# Mutating a minibinder against a Staphylococcus eL8/eL30-family protein

The target is a Staphylococcus protein containing a ribosomal protein eL8/eL30/eS12/Gadd45 domain.

Target sequence: MNQQQILNFLGLAMRAGKVKTGESVILAELKKHRLKLVLIASDASDNTKNNLINKCHSYQTPYRIISHRDDLGDALGKSARVNIGITDQGFAKKLMSMIDE

The starting binder is an 81-residue helical miniprotein: MISRRELREKERELRELFAEAREEFEQMGSLEDFRWLIEYLKRTTLEEMREGGESPESIRSMRRVFEEALREAERALRRRR

Structure prediction before any mutation:
Amino acid sequence: MNQQQILNFLGLAMRAGKVKTGESVILAELKKHRLKLVLIASDASDNTKNNLINKCHSYQTPYRIISHRDDLGDALGKSARVNIGITDQGFAKKLMSMIDE
Amino acid sequence: MISRRELREKERELRELFAEAREEFEQMGSLEDFRWLIEYLKRTTLEEMREGGESPESIRSMRRVFEEALREAERALRRRR
């Protein structure tokens, strides 16, 4: 239930235009410091997770590992997604609060 | 500054977004989070419009969209008691 509330909020963030996804888009937005939070699918490979985490550290961007790629994709109305970027600080803070508690 | 047509289109899109999202959040028992989100979007959107030099009339028009959504969320919350 708590994870479903997080996914539901993520879907609203997507519909509100506060979400980016796609590896090249995420890297470009990270470099521009436009991402306020990166979500990484828990079932992404170790190599994928480590690479994304290293990039987040390099650009001083918080990240959280949550859910599974299919559930994340479904929340956005898209196919499976292993990385998701949140572009709005308020949405990012709210999501982290929900994930951390 | 955006045109009247652009403002009305954005208002319509937001109304549709909020109506659909309210039903989803209501089904999941998370209307309080939805209300928080509407209030957040209201504050930040209206602030951006003020900083962008939008007219008081346009700002009042957009404010009504958020207030309508908040009233609907509040009504739904009261039905759960």

The site is mostly helical. It takes in the target's N-terminal stretch, from M1 to A16, and a C-terminal patch around D88, G90, F91 and K94. The binder faces it with helices 1 and 2. Every structure and outcome here is computed, and none comes from a binding measurement.

Each design is made from, and compared with, the best one so far, called the working design.

## W36F

Problem: What effect does W36F have on how well the binder recognises the target?

Solution: Predicted recognition suffers. W36, on binder helix 2, lies against target F9 and K94. With phenylalanine there, the complex cannot be modelled with confidence. The larger indole ring may be needed to span those side chains. W36 stays.

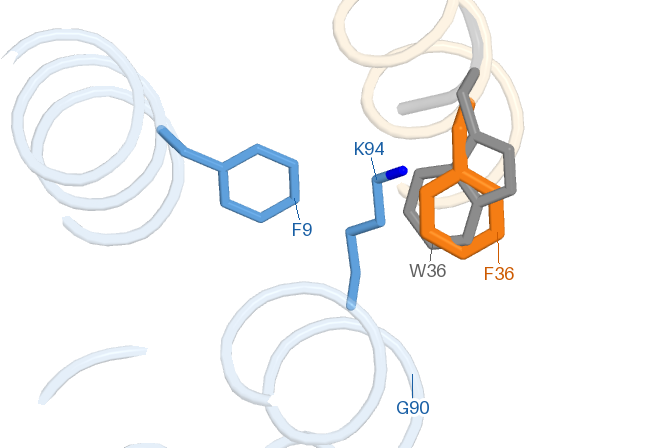
W36F beside target F9, G90 and K94, with the old side chain gray, the new one orange and the target's residues blue. In every panel, a dashed line is a polar contact in that particular model; the discussion ignores those that don't recur across predictions.

## S30L and D33Q

Problem: What are S30L and D33Q together likely to do to binding?

Solution: Likely very little. On helix 2, L30 keeps the serine's contact with target Q5 and reaches M1. Q33 touches M1 and K94 but, being neutral, loses the aspartate's salt bridge to K94. Binder W36 gains target G90, while binder L37 loses F9. Gains and losses may cancel, and neither mutation is kept.

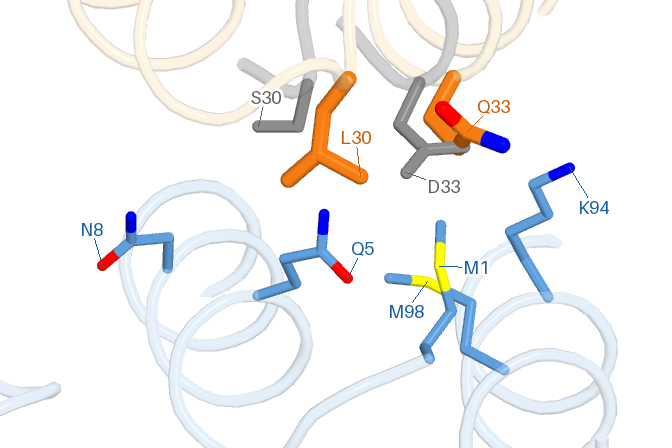
S30L and D33Q with target M1, Q5, N8, K94 and M98.

## A21S

Problem: Does A21S favour binding or disfavour it?

Solution: Neither, the prediction suggests. A21, on helix 1, rests against target L12, which serine only grazes. A hydroxyl has little to offer a leucine, but the weaker contact seems to cost little. Alanine remains.

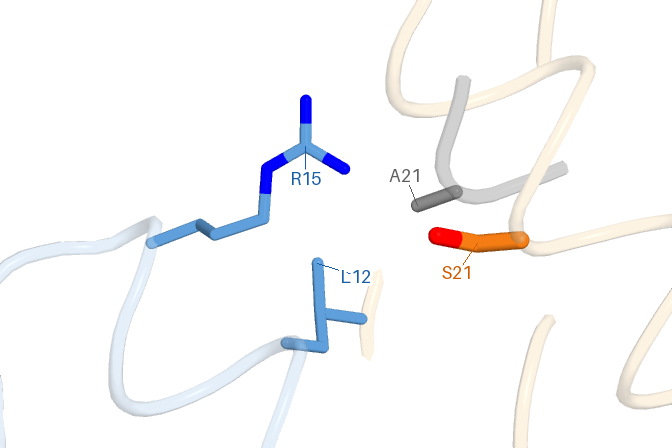
A21S near target L12 and R15.

## F25Y

Problem: Is complex formation favoured or disfavoured by F25Y?

Solution: Neither; it is predicted to be about the same. F25, on helix 1, touches target F9 and L12. Tyrosine keeps only L12, and binder M28 moves from target Q4 to N8. The added hydroxyl appears tolerated without being useful, so F25 stays.

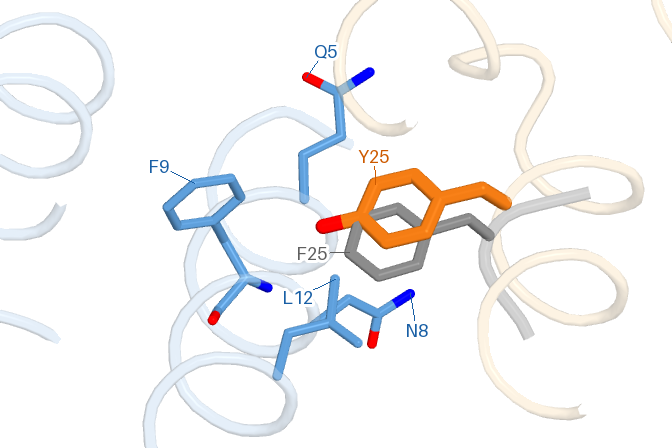
F25Y among target Q5, N8, F9 and L12.

## L17M and S30H

Problem: Is the variant with L17M and S30H predicted to be the better binder?

Solution: No, it is predicted worse. L17, on helix 1, meets target L12, R15 and A16, while S30 meets Q5. The variant has no reliable modelled placement. Flexible methionine might fit less snugly, or histidine might crowd Q5, but the effects cannot be separated. Both are dropped.

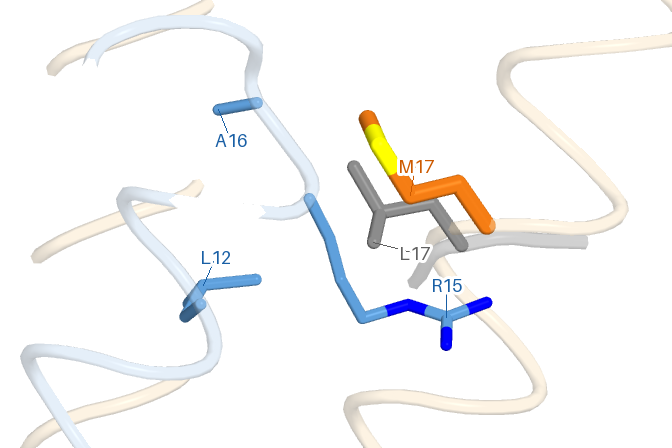
L17M beside target L12, R15 and A16.

## Y40E and E74R

Problem: How do Y40E and E74R affect recognition of the target?

Solution: Predicted recognition looks essentially the same. Y40, on helix 2, lies against target D88, G90 and F91, hydrogen bonding to D88 and the G90 backbone. Glutamate retains G90 and F91 but loses those bonds and brings negative charge near D88. Position 74, on helix 3, has no stable target contact before or after.

New contacts, from binder W36 to target G90 and binder L41 to target A16, may offset the poorer chemistry. The working design is unchanged.

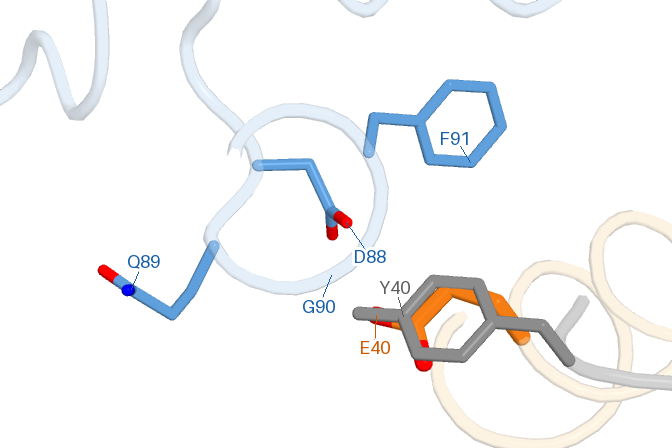
Y40E with target D88, Q89, G90 and F91.

## A21P

Problem: What is A21P likely to do to binding?

Solution: Likely enhance it. Proline touches target L12 as alanine did, while binder L17 loses its contact with L12, so the contacts do not explain the gain. Proline usually disturbs a helix; here its rigid ring might set a useful local shape. A21P enters the working design.

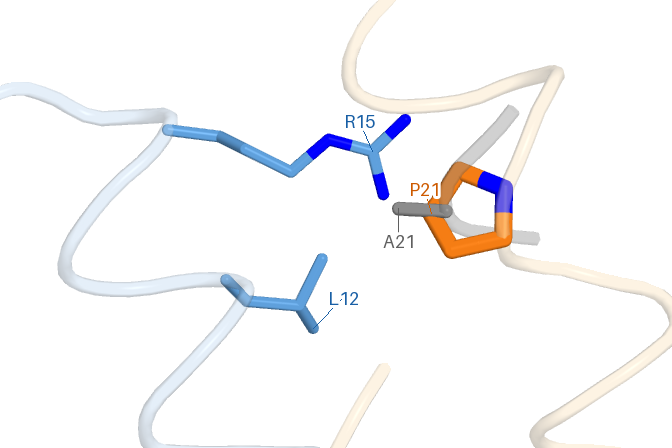
A21P near target L12 and R15.

## L17I

Problem: Does L17I favour binding or disfavour it?

Solution: The prediction disfavours it. Binder L17 now touches target R15 and A16, whereas isoleucine reaches only R15. Branching closer to the backbone plausibly leaves the small A16 uncovered. The working design keeps leucine.

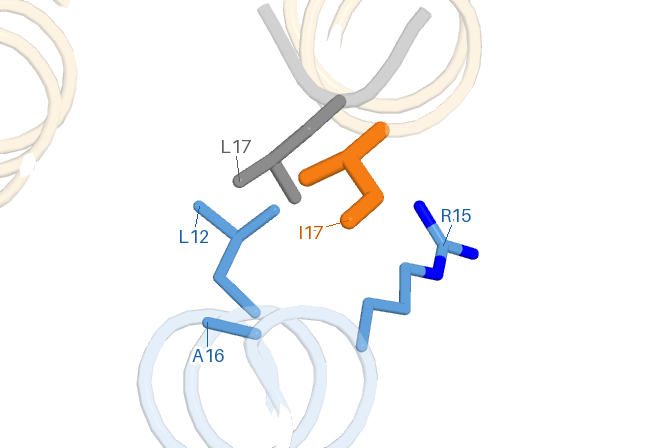
L17I beside target L12, R15 and A16.

## M28Q

Problem: Is complex formation favoured or disfavoured by M28Q?

Solution: Neither, as modelled. At this helix 1 position, both residues touch target Q4 and make a backbone hydrogen bond to Q5. Binder S30 also regains contact with Q5. A backbone bond needs no particular side chain, which may explain the tolerance. M28 stays.

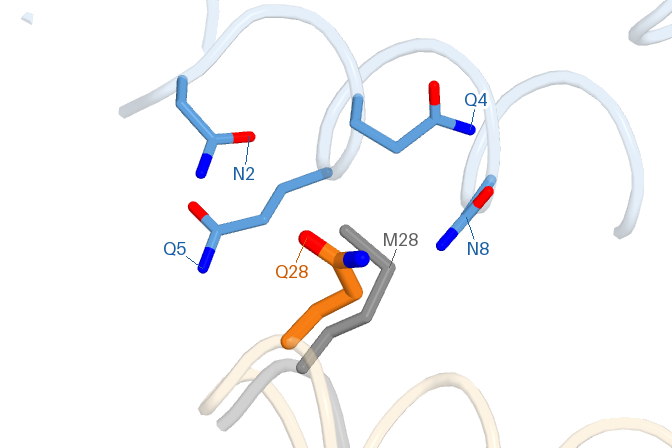
M28Q with target N2, Q4, Q5 and N8.

## E20Y and P21L

Problem: Is the variant with E20Y and P21L predicted to bind better?

Solution: No, it is predicted far worse. On helix 1, E20 forms a salt bridge with target R15, and P21 sits against L12. The variant yields no trustworthy complex. Tyrosine removes the charge pairing and leucine may be too bulky; either or both could be responsible. Neither is kept.

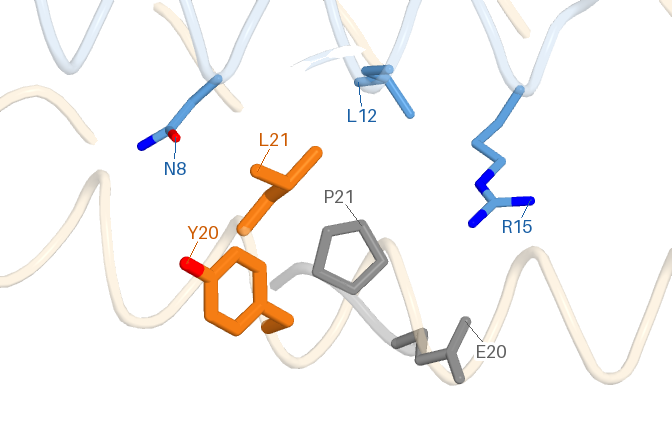
E20Y and P21L with target N8, L12 and R15.

## D33F and Y40W

Problem: What do D33F and Y40W do to recognition of the target?

Solution: Predicted recognition suffers badly, and the binder's placement becomes uncertain. Phenylalanine cannot form D33's salt bridge with target K94, and tryptophan lacks Y40's hydroxyl beside target D88 and G90. Earlier designs lost those polar interactions with little predicted change, so added bulk on helix 2 is a plausible cause, at either position. Both mutations are discarded.

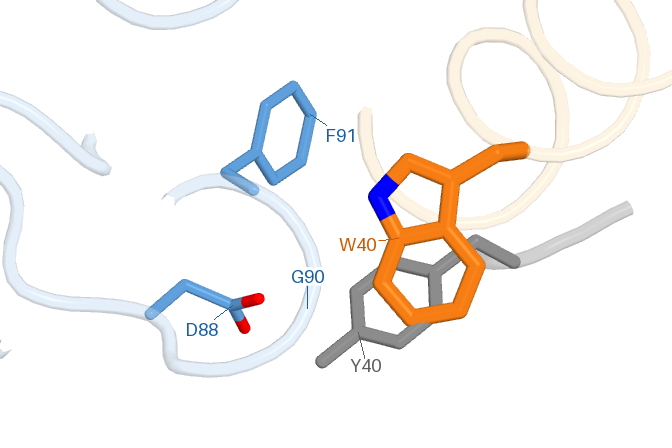
Y40W beside target D88, G90 and F91.

## E24M

Problem: What is E24M likely to do to binding?

Solution: Likely diminish it. E24, on helix 1, only brushes target N8 in the working design. Methionine reaches L12 instead, and the binder shifts. Binder P21 and F25 lose L12, F25 also loses N8, and binder K10 approaches the like-charged target K18.

Binder M28 and W36 gain target F9 and G90, respectively, apparently without making up the loss. A new hydrophobic contact may simply displace existing ones. E24 stays.

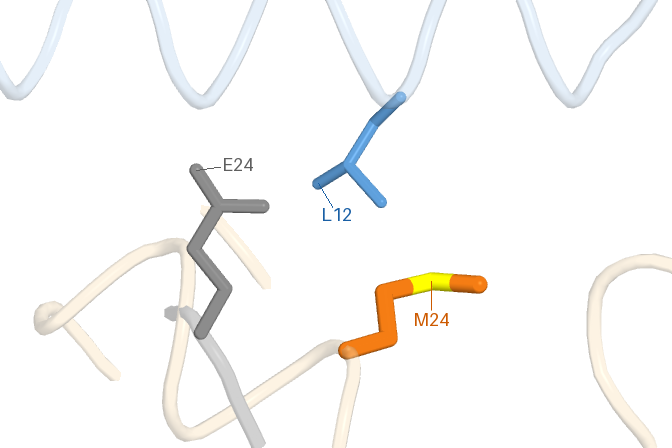
E24M near target L12, with the old binder laid onto the new pose.

## W36D

Problem: Does W36D favour binding or disfavour it?

Solution: It strongly disfavours predicted binding, leaving no dependable model of the complex. Aspartate could in principle pair with target K94, but it cannot cover F9 and the lysine's hydrocarbon stem as tryptophan does. Together with W36F, this suggests that the position needs a broad ring surface. W36 is retained.

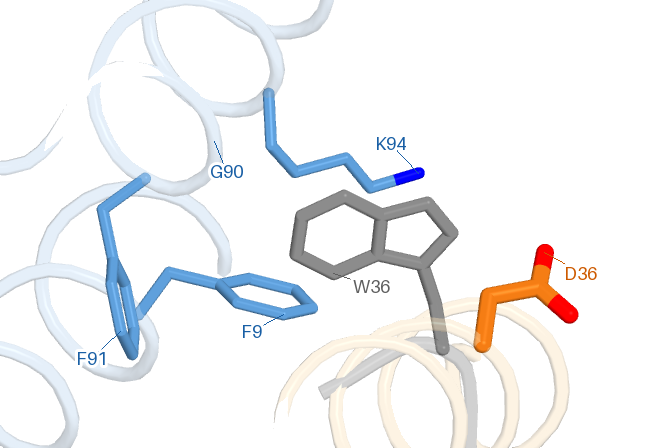
W36D among target F9, G90, F91 and K94.

## L17I and L37F

Problem: Is complex formation favoured or disfavoured by L17I with L37F?

Solution: Strongly favoured, by prediction. I17 again touches only target R15. On helix 2, F37 keeps the leucine's contacts with target F9, L12 and F91 and extends to A16. Binder L41 also gains A16, W36 gains F91, and S30 gains Q5.

Since L17I alone was predicted worse on the same working design, the gain points to L37F. Its ring probably fills the hydrophobic patch more fully, covering the A16 that isoleucine gives up. L37F is untested alone, so whether I17 helps beside it is unknown. Both mutations are carried forward.

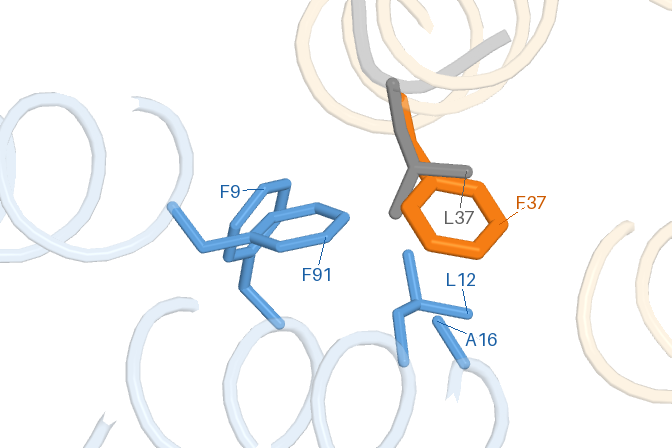
L37F among target F9, L12, A16 and F91.

## E9A

Problem: Is the E9A variant predicted to be the better binder?

Solution: No, it is predicted comparable. Position 9, on binder helix 1, makes no lasting target contact as either residue, which probably explains the indifference. Binder F37 loses target F9 without evident cost. E9 stays.

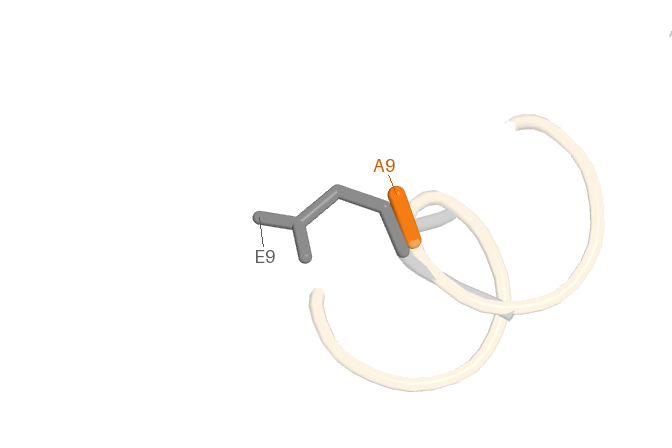
E9A, with no target residue close enough to be drawn.

## P21A and E24M

Problem: How do P21A and E24M together affect recognition of the target?

Solution: Predicted recognition suffers greatly. Alanine keeps the proline's contact with target L12. E24 now hydrogen bonds to target N8; methionine loses that bond and spreads over N8, F9 and L12. The binder shifts, with F25 losing target N8 and L12, and M28 losing Q4, although E20 gains packing against R15 and W36 against G90.

The displacement of F25 echoes E24M alone, and removing the proline may add to the cost, but the shares are unknown. Neither mutation is kept.

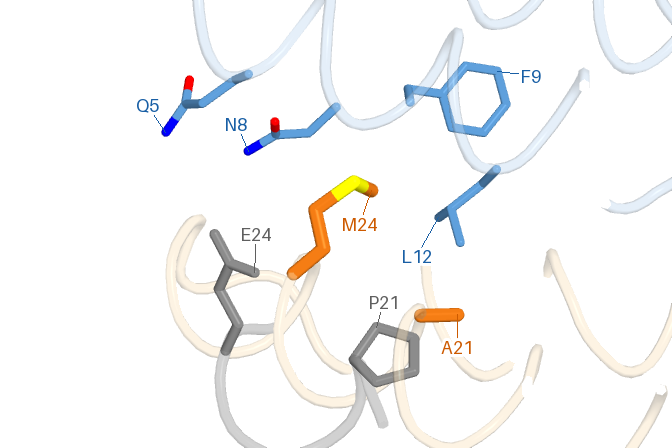
P21A and E24M with target Q5, N8, F9 and L12, the old binder laid onto the new pose.

## The resulting design

The best design overall carries L17I, A21P and L37F. It is predicted to bind far better than the start, with a confidently modelled interface.

Final sequence: MISRRELREKERELREIFAEPREEFEQMGSLEDFRWFIEYLKRTTLEEMREGGESPESIRSMRRVFEEALREAERALRRRR

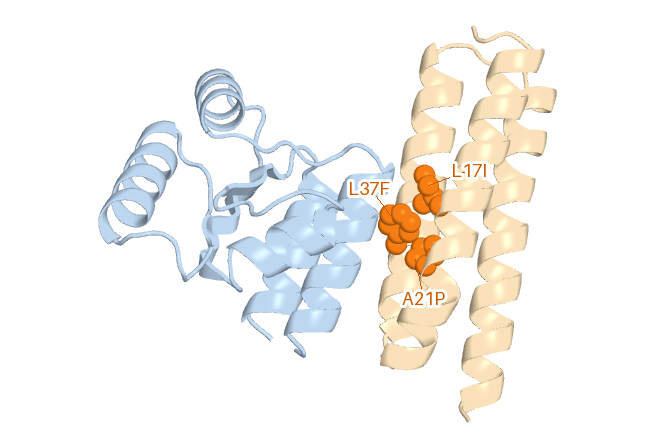
The final complex, with the target pale blue, the binder pale orange and the side chains that differ from the start as orange spheres.

## What this target wants from a binder

The predictions favour hydrophobic coverage of target F9, L12, A16 and F91. On the binder, that means phenylalanine at 37 and tryptophan at 36, supported by F25, F34 and L41. Proline is preferred at 21, against target L12, and isoleucine at 17 is supported only alongside F37.

Around this core, binder E20 pairs with target R15, E24 with N8, D33 with K94, and Y40 with D88 and G90. Positions 33 and 40 each accept a polar replacement within a paired change, while binder positions 9, 25 and 28 tolerate the substitutions tried.

The predictions argue against shrinking W36, placing methionine at 24, or using L17I alone. They also disfavour L17M with S30H and, much more strongly, the bulky pairs E20Y with P21L and D33F with Y40W. Extra bulk appears to pay at position 37, where it extends the core without displacing its neighbours.